The starting design is a 64-residue minibinder that lays two helices against a helix-turn-helix DNA binding domain protein.

Target sequence: MKPISTATLKKRREREGYSQRQLALLCKCTQAAISALECGTMTQCSEDLANQIAKWLRRDVDELFIRNEDSRVARMTNAAGSKRQPVAA

Starting binder: PIDLARPFSPAQDARFGELMEKHRPRFLAIERKLAGGEISEDEVHRLVKKFLESLQIQAVLESQ

Predicted structure:
Amino acid sequence: MKPISTATLKKRREREGYSQRQLALLCKCTQAAISALECGTMTQCSEDLANQIAKWLRRDVDELFIRNEDSRVARMTNAAGSKRQPVAA
Amino acid sequence: PIDLARPFSPAQDARFGELMEKHRPRFLAIERKLAGGEISEDEVHRLVKKFLESLQIQAVLESQ
């Protein structure tokens, strides 16, 4: 997944009142990963991370991130289930 | 009143992470309620912020 807008991601996090450290703790990632997504040095993240960020920022993941299937610009194969078995429902 | 809007010092940030892990069962209980449909996303957000605020207050008090 790729952030639609790094500025929007940052503003949404600030509006919800989470620091980068707080959001990282909630998402079980590093503060550096949150910072990199917000400043644009990391342009791709896993679907799991994107879903966690969107959950805590009270948005649908599609409001904050571009899905791999919609991302004609980025052809990352970071889709769920590529290397790991998906959890059977 | 504790000013939670200020950035944490490195010591406060480290303690905040330790408190998060100590109280992870309470945090996981909130997540389970959302997954089970017992609370809305609005309520999860409210409970999570209160939970984080309590940890931040504790981290600040311990750093004094």
């Amino acid at each position: 997944m790729k952030p639609i807008s790094t500025a929007t991601l940052k503003k949404r996090r600030e509006r919800e009142g989470y620091s980068q450290r707080q959001l990282a703790l909630l998402c079980k990632c590093t503060q550096a990963a949150i910072s990199a997504l917000e400043c644009g040095t990391m342009t791709q993240c896993s679907e799991d991370l994107a879903n966690q960020i969107a959950k805590w920022l009270r948005r649908d993941v599609d409001e904050l991130f571009i899905r791999n299937e919609d991302s004609r610009v980025a052809r990352m194969t970071n889709a769920a289930g590529s290397k790991r078995q998906p959890v059977a429902a | 009143p504790i000013d939670l809007a200020r950035p944490f010092s490195p010591a406060q940030d480290a303690r905040f992470g330790e408190l998060m892990e100590k109280h992870r069962p309470r945090f996981l209980a909130i997540e389970r309620k959302l997954a089970g449909g017992e609370i809305s996303e609005d309520e999860v957000h409210r409970l999570v912020k209160k939970f984080l605020e309590s940890l931040q207050i504790q981290a600040v008090l311990e750093s004094q």

From the binder's first helix, F16 and M20 cover target L25, while F27 rests on target L26 and W56. From the second, V44, H45, V48, K49 and L52 line a patch formed by target Y18, L26 and W56. Around the rim, binder D13, E31 and D42 form salt bridges with target R21, K55 and R58, respectively. All structures and outcomes here are model predictions, and none has been checked by experiment.

The first design, with the starting binder as the current lead, makes the swaps E31→Y and D42→E at the acids paired with target K55 and R58. Given both, the binder is predicted to bind worse. No reliable pose emerges. Tyrosine gives up a charge and glutamate lengthens a side chain, so either could upset a salt bridge.

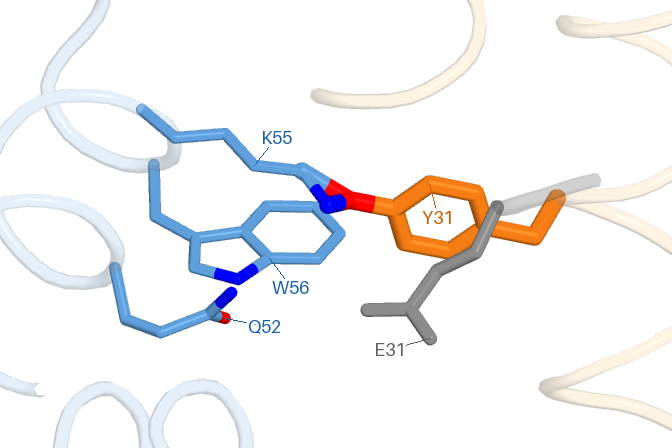
E31→Y beside target Q52, K55 and W56, with the old side chain gray, the new one orange and target residues blue. Here and below, any dashes link polar atoms that lie close in one sampled model; only those that persist from model to model count as bonds in the text.

Next come F16→Y, M20→Q and V48→A. Binder F16 touches target Q22 and L25, M20 touches L25, and V48 sits against Y18, L26 and W56. This variant's grip is predicted to loosen, and its placement is uncertain. Adding polarity over a leucine while shrinking a central side chain plausibly weakens the hydrophobic contact.

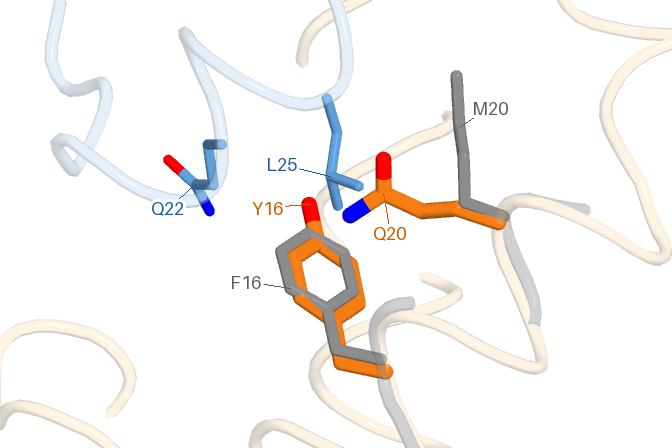
F16→Y and M20→Q near target Q22 and L25, with the variant laid onto the earlier pose.

Now take D13→I, F27→A and V44→I. Binder D13 pairs with target R21, F27 covers target L26 and W56, and V44 also meets that tryptophan. If tested, this design should come out behind the current lead. The model cannot place it with confidence. Removing the phenyl ring could leave a gap, though the other swaps may contribute.

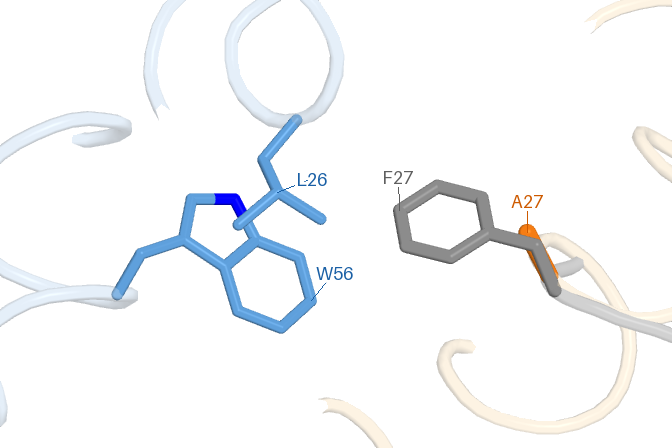
F27→A by target L26 and W56, with the variant overlaid on the earlier pose.

The swap F27→M, by itself, changes that same ring over target L26 and W56. The binder is expected to bind about as well as before. Methionine reaches both residues, suggesting that a sizeable nonpolar side chain serves here without being aromatic. The current lead keeps F27.

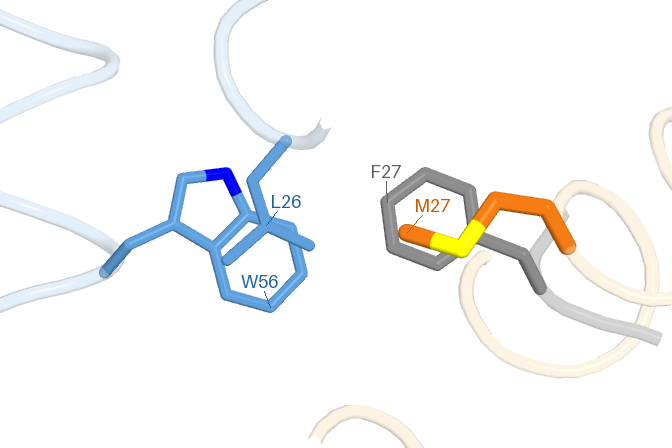
F27→M against target L26 and W56.

Another design combines M20→P, at a contact with target L25, and D42→Y, at the salt bridge to target R58. Its hold is expected to weaken, and it finds no dependable pose. Proline may distort the helix at this position, and tyrosine cannot supply the negative charge.

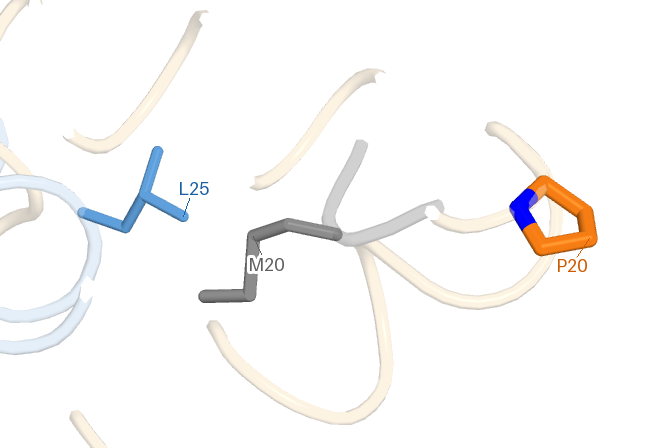
M20→P near target L25, with the variant placed on the earlier pose.

The swaps G17→P and R24→Q alter binder residues that only graze target L25 and K28, respectively. In a test, this design should finish ahead of the current lead. The new residues remain marginal, while binder L52 takes over from M20 against target L25. A small shift in seating may help, but the contacts do not really explain the gain, and proline is an unusual choice within a helix. Both swaps are carried forward.

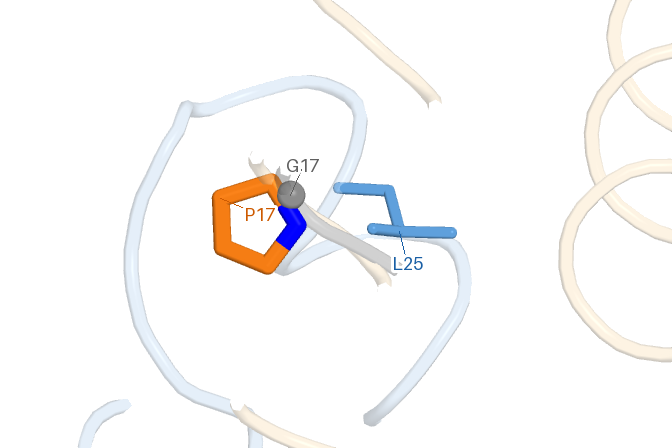
G17→P near target L25, with the old binder laid onto the new pose.

Consider E41→Y, K49→R and E53→D. Binder E41 and E53 just brush target R58 and Q22, while K49 lies on target G17 and Y18 and hydrogen-bonds to the backbone of target E16. With these swaps the binder is predicted to bind far worse. No convincing pose is found. Arginine's broad tip may fit poorly where lysine did, but its effect cannot be separated from the others.

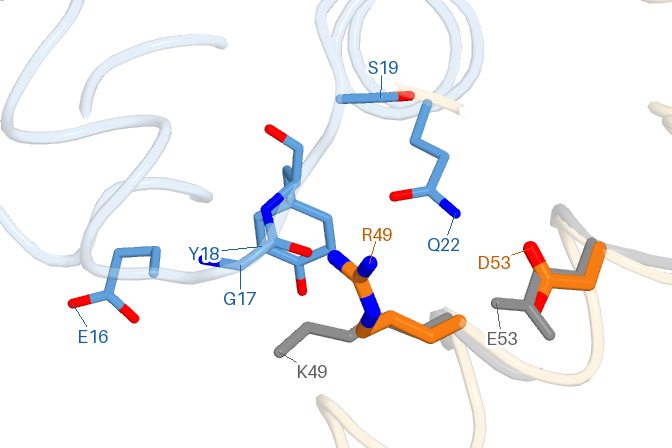
K49→R and E53→D near target E16, G17, Y18, S19 and Q22, with the variant superposed on the earlier pose.

The next design carries F16→M, Q56→E and V60→I. In the current lead, binder F16 contacts target R21 and L25, Q56 skims target S19, R21 and Q22, and V60 has no lasting contact. The grip is predicted to tighten greatly. Binder E56 forms a salt bridge with target R21, displacing D13 as its partner, and hydrogen-bonds to target Q22. Binder M16 keeps the leucine contact, and I60 stays clear. The new charge pair is an attractive explanation, though the swaps arrive together. This becomes the current lead.

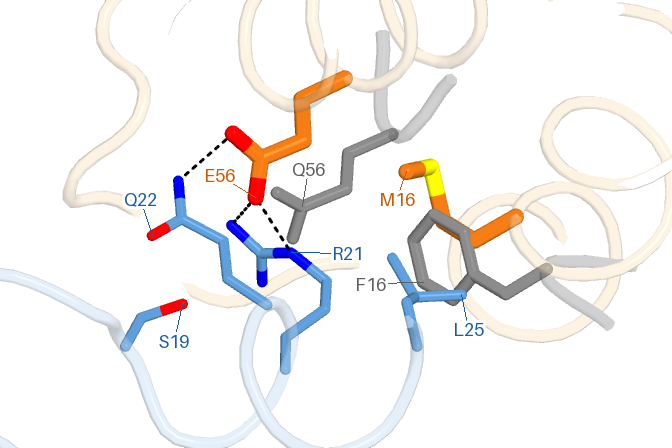
Q56→E and F16→M with target S19, R21, Q22 and L25.

The single swap E56→R reverses the charge facing target R21 and Q22. If tested, it should fall far behind the current lead. The arginine makes no steady contact, probably because target R21 repels it. Binder D13 regains its salt bridge and E31 touches target W56, yet neither makes up the loss. This supports a real role for the acid at binder position 56.

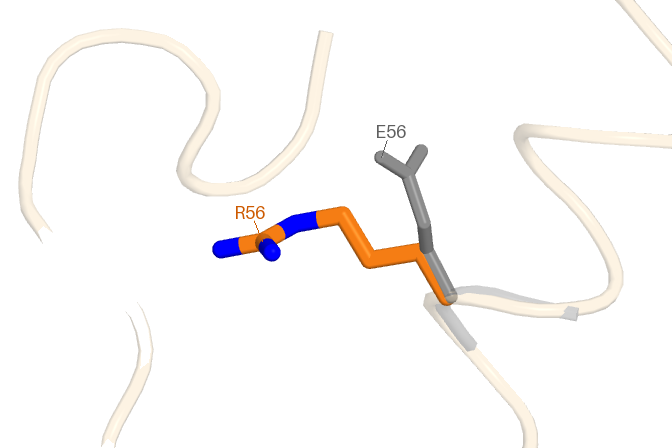
E56→R, with the old binder laid onto the new pose and no target residue close enough to draw.

Next are L4→F and V48→E. Binder L4, in a loop, hydrogen-bonds through its backbone to target R21, and V48 nestles against target L26 and W56. The binder given this pair is expected to bind much worse. It adopts a different pose, with F4 out of contact and E48 against target R21 and L25, pairing with the arginine. A charge is presumably too costly to bury in the original hydrophobic patch, and a new salt bridge need not mean a better interface.

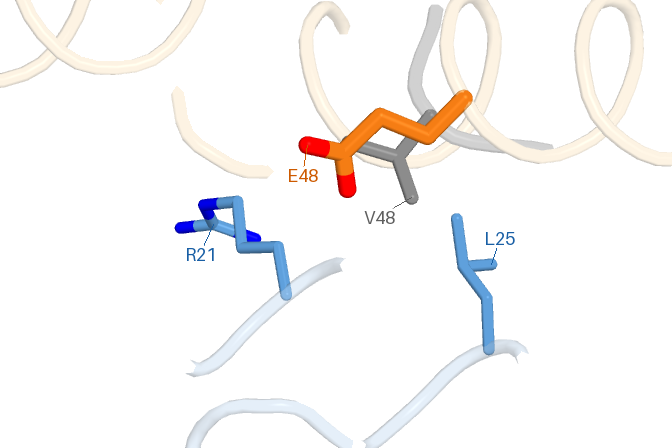
V48→E with target R21 and L25, the old binder laid onto the new pose.

With L52→V and E56→Y, the binder changes its leucine on target Q22, L25 and L26 and its acid on target R21 and Q22. The predicted grip slackens sharply, and no pose is trustworthy. Valine has less reach and suits a helix less well, while tyrosine removes the charge pair, so both may hurt.

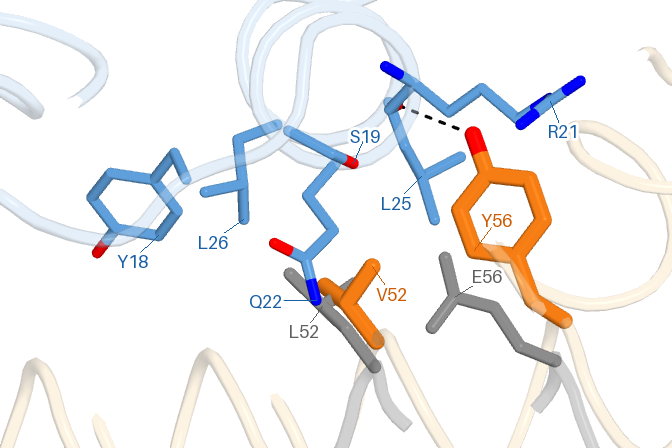
L52→V and E56→Y among target Y18, S19, R21, Q22, L25 and L26.

Now consider F27→Y, E31→N and K49→A. Binder F27 covers target L26 and W56, E31 pairs with target K55, and K49 meets target E16, G17 and Y18. Tested, this design should trail the current lead. Binder Y27 only grazes the tryptophan, N31 loses contact, and A49 keeps just target Y18. Binder V48 also reaches that tyrosine, but L52 leaves target L25. Several small losses probably add up.

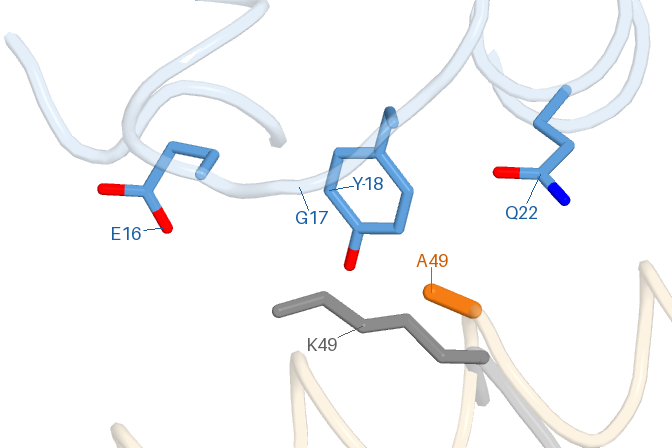
K49→A near target E16, G17, Y18 and Q22.

The following design makes F8→E, L52→M and E53→D. Binder F8 leans on target R21, L52 on target Q22, L25 and L26, and E53 lies at the edge of Q22. So changed, the binder is predicted to bind far worse. Binder M52 keeps the leucine's partners and D53 gains a hydrogen bond to target Q22, but E8 loses touch with target R21 despite its opposite charge. Among other shifts, binder H45 loses its hydrogen bond to target R58. The missing ring is a suspect, though not an isolated one.

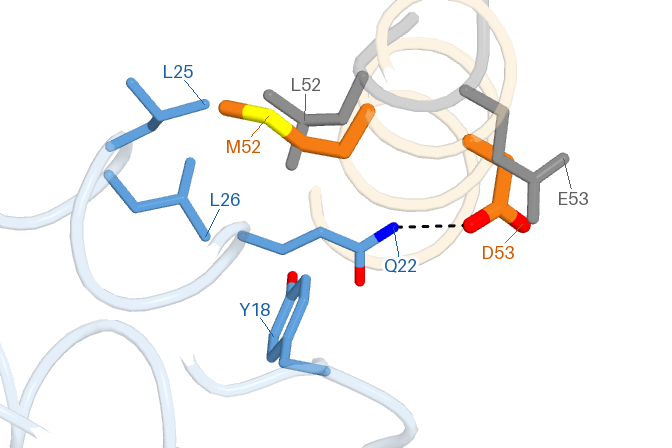
L52→M and E53→D with target Y18, Q22, L25 and L26.

Then come L4→Y, H45→W and K49→N. Binder L4 bonds through its backbone to target R21, and K49 lies along target E16, G17 and Y18. Binder H45 sits among target Y18, W56 and R58, hydrogen-bonding to the tyrosine and arginine. The grip is expected to loosen markedly, with no clear pose. Tryptophan may be too bulky for the histidine's niche and cannot copy its hydrogen bonding, while asparagine lacks lysine's reach.

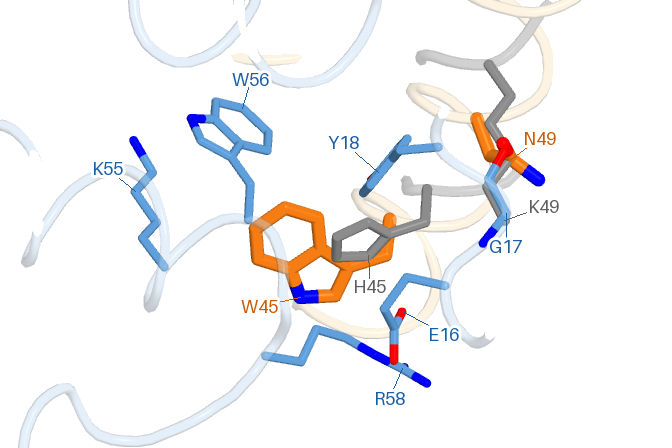
H45→W and K49→N near target E16, G17, Y18, K55, W56 and R58.

The swap D3→N changes a binder loop residue with no steady target contact. In a test it should come out about level with the current lead. Asparagine also stays off the target, so this charge appears to matter little, and D3 is retained.

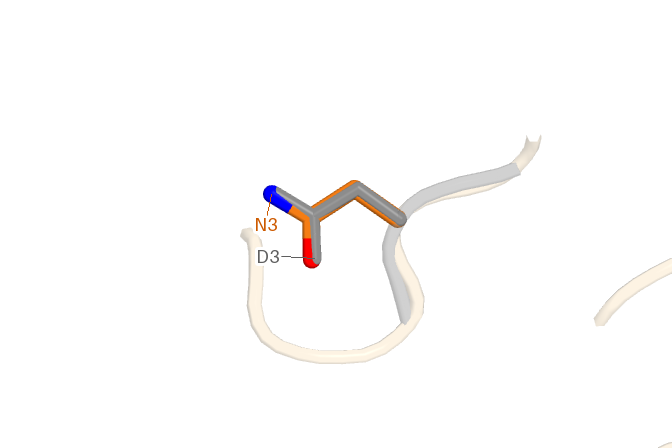
D3→N, with the old binder overlaid on the new pose and no target residue near enough to show.

Binder V44, which began against target W56, no longer touches the target consistently in the current lead. Given V44→F, the binder is expected to bind far better. The phenyl ring reaches the tryptophan, probably filling space that valine leaves open. Binder E31 loses its salt bridge to target K55, which suggests that this pair is dispensable here. The swap joins the current lead.

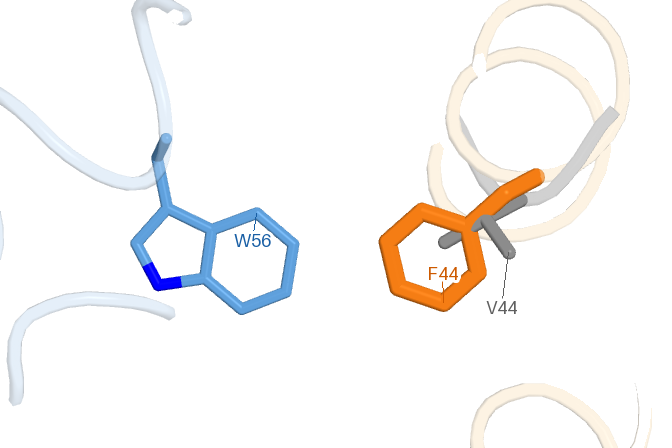
V44→F beside target W56.

The swap F8→N replaces the binder's loop ring resting on target R21. The hold is predicted to weaken greatly. Asparagine still touches the arginine, but binder E56 loses its salt bridge to it and D13 takes over. The ring may hold target R21 where E56 can reach it, which would be consistent with the poor showing of the design containing F8→E.

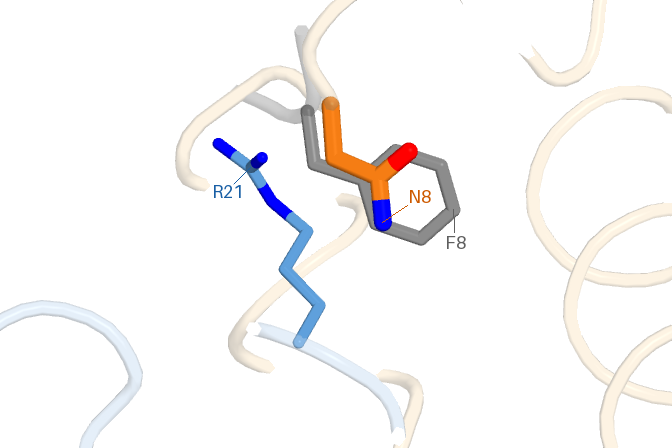
F8→N next to target R21.

The best design overall carries F16→M, G17→P, R24→Q, V44→F, Q56→E and V60→I. It is predicted to bind far better than the start, with a confidently modelled interface.

Final binder: PIDLARPFSPAQDARMPELMEKHQPRFLAIERKLAGGEISEDEFHRLVKKFLESLEIQAILESQ

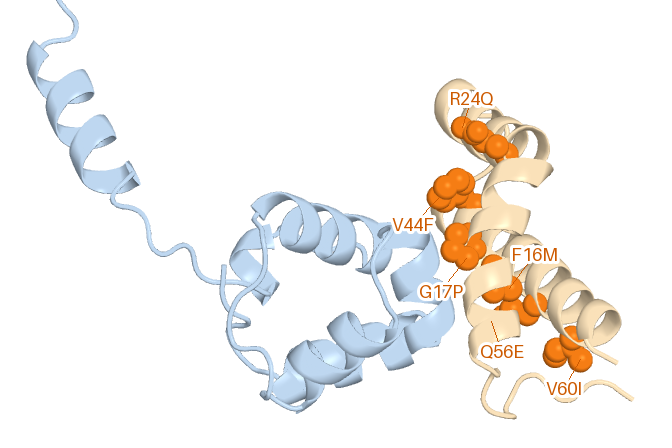
The final complex, with the target pale blue, the binder pale orange and side chains that differ from the start as orange spheres.

The predictions favor a binder that covers target L25, L26 and W56 with nonpolar side chains: phenylalanine at binder position 44, phenylalanine or methionine at 27, and M16, V48 and L52 alongside. At target R21 they favor an acid at binder position 56 together with an aromatic ring at 8, and these are among the best supported choices because single swaps isolate them. Around target Y18 and R58, the preferred design retains binder H45, K49 and D42, although these were only changed in combination. The things to avoid are a positive charge at binder position 56, a small polar residue at 8 and, less certainly, a charge at 48 or smaller side chains in the hydrophobic patch.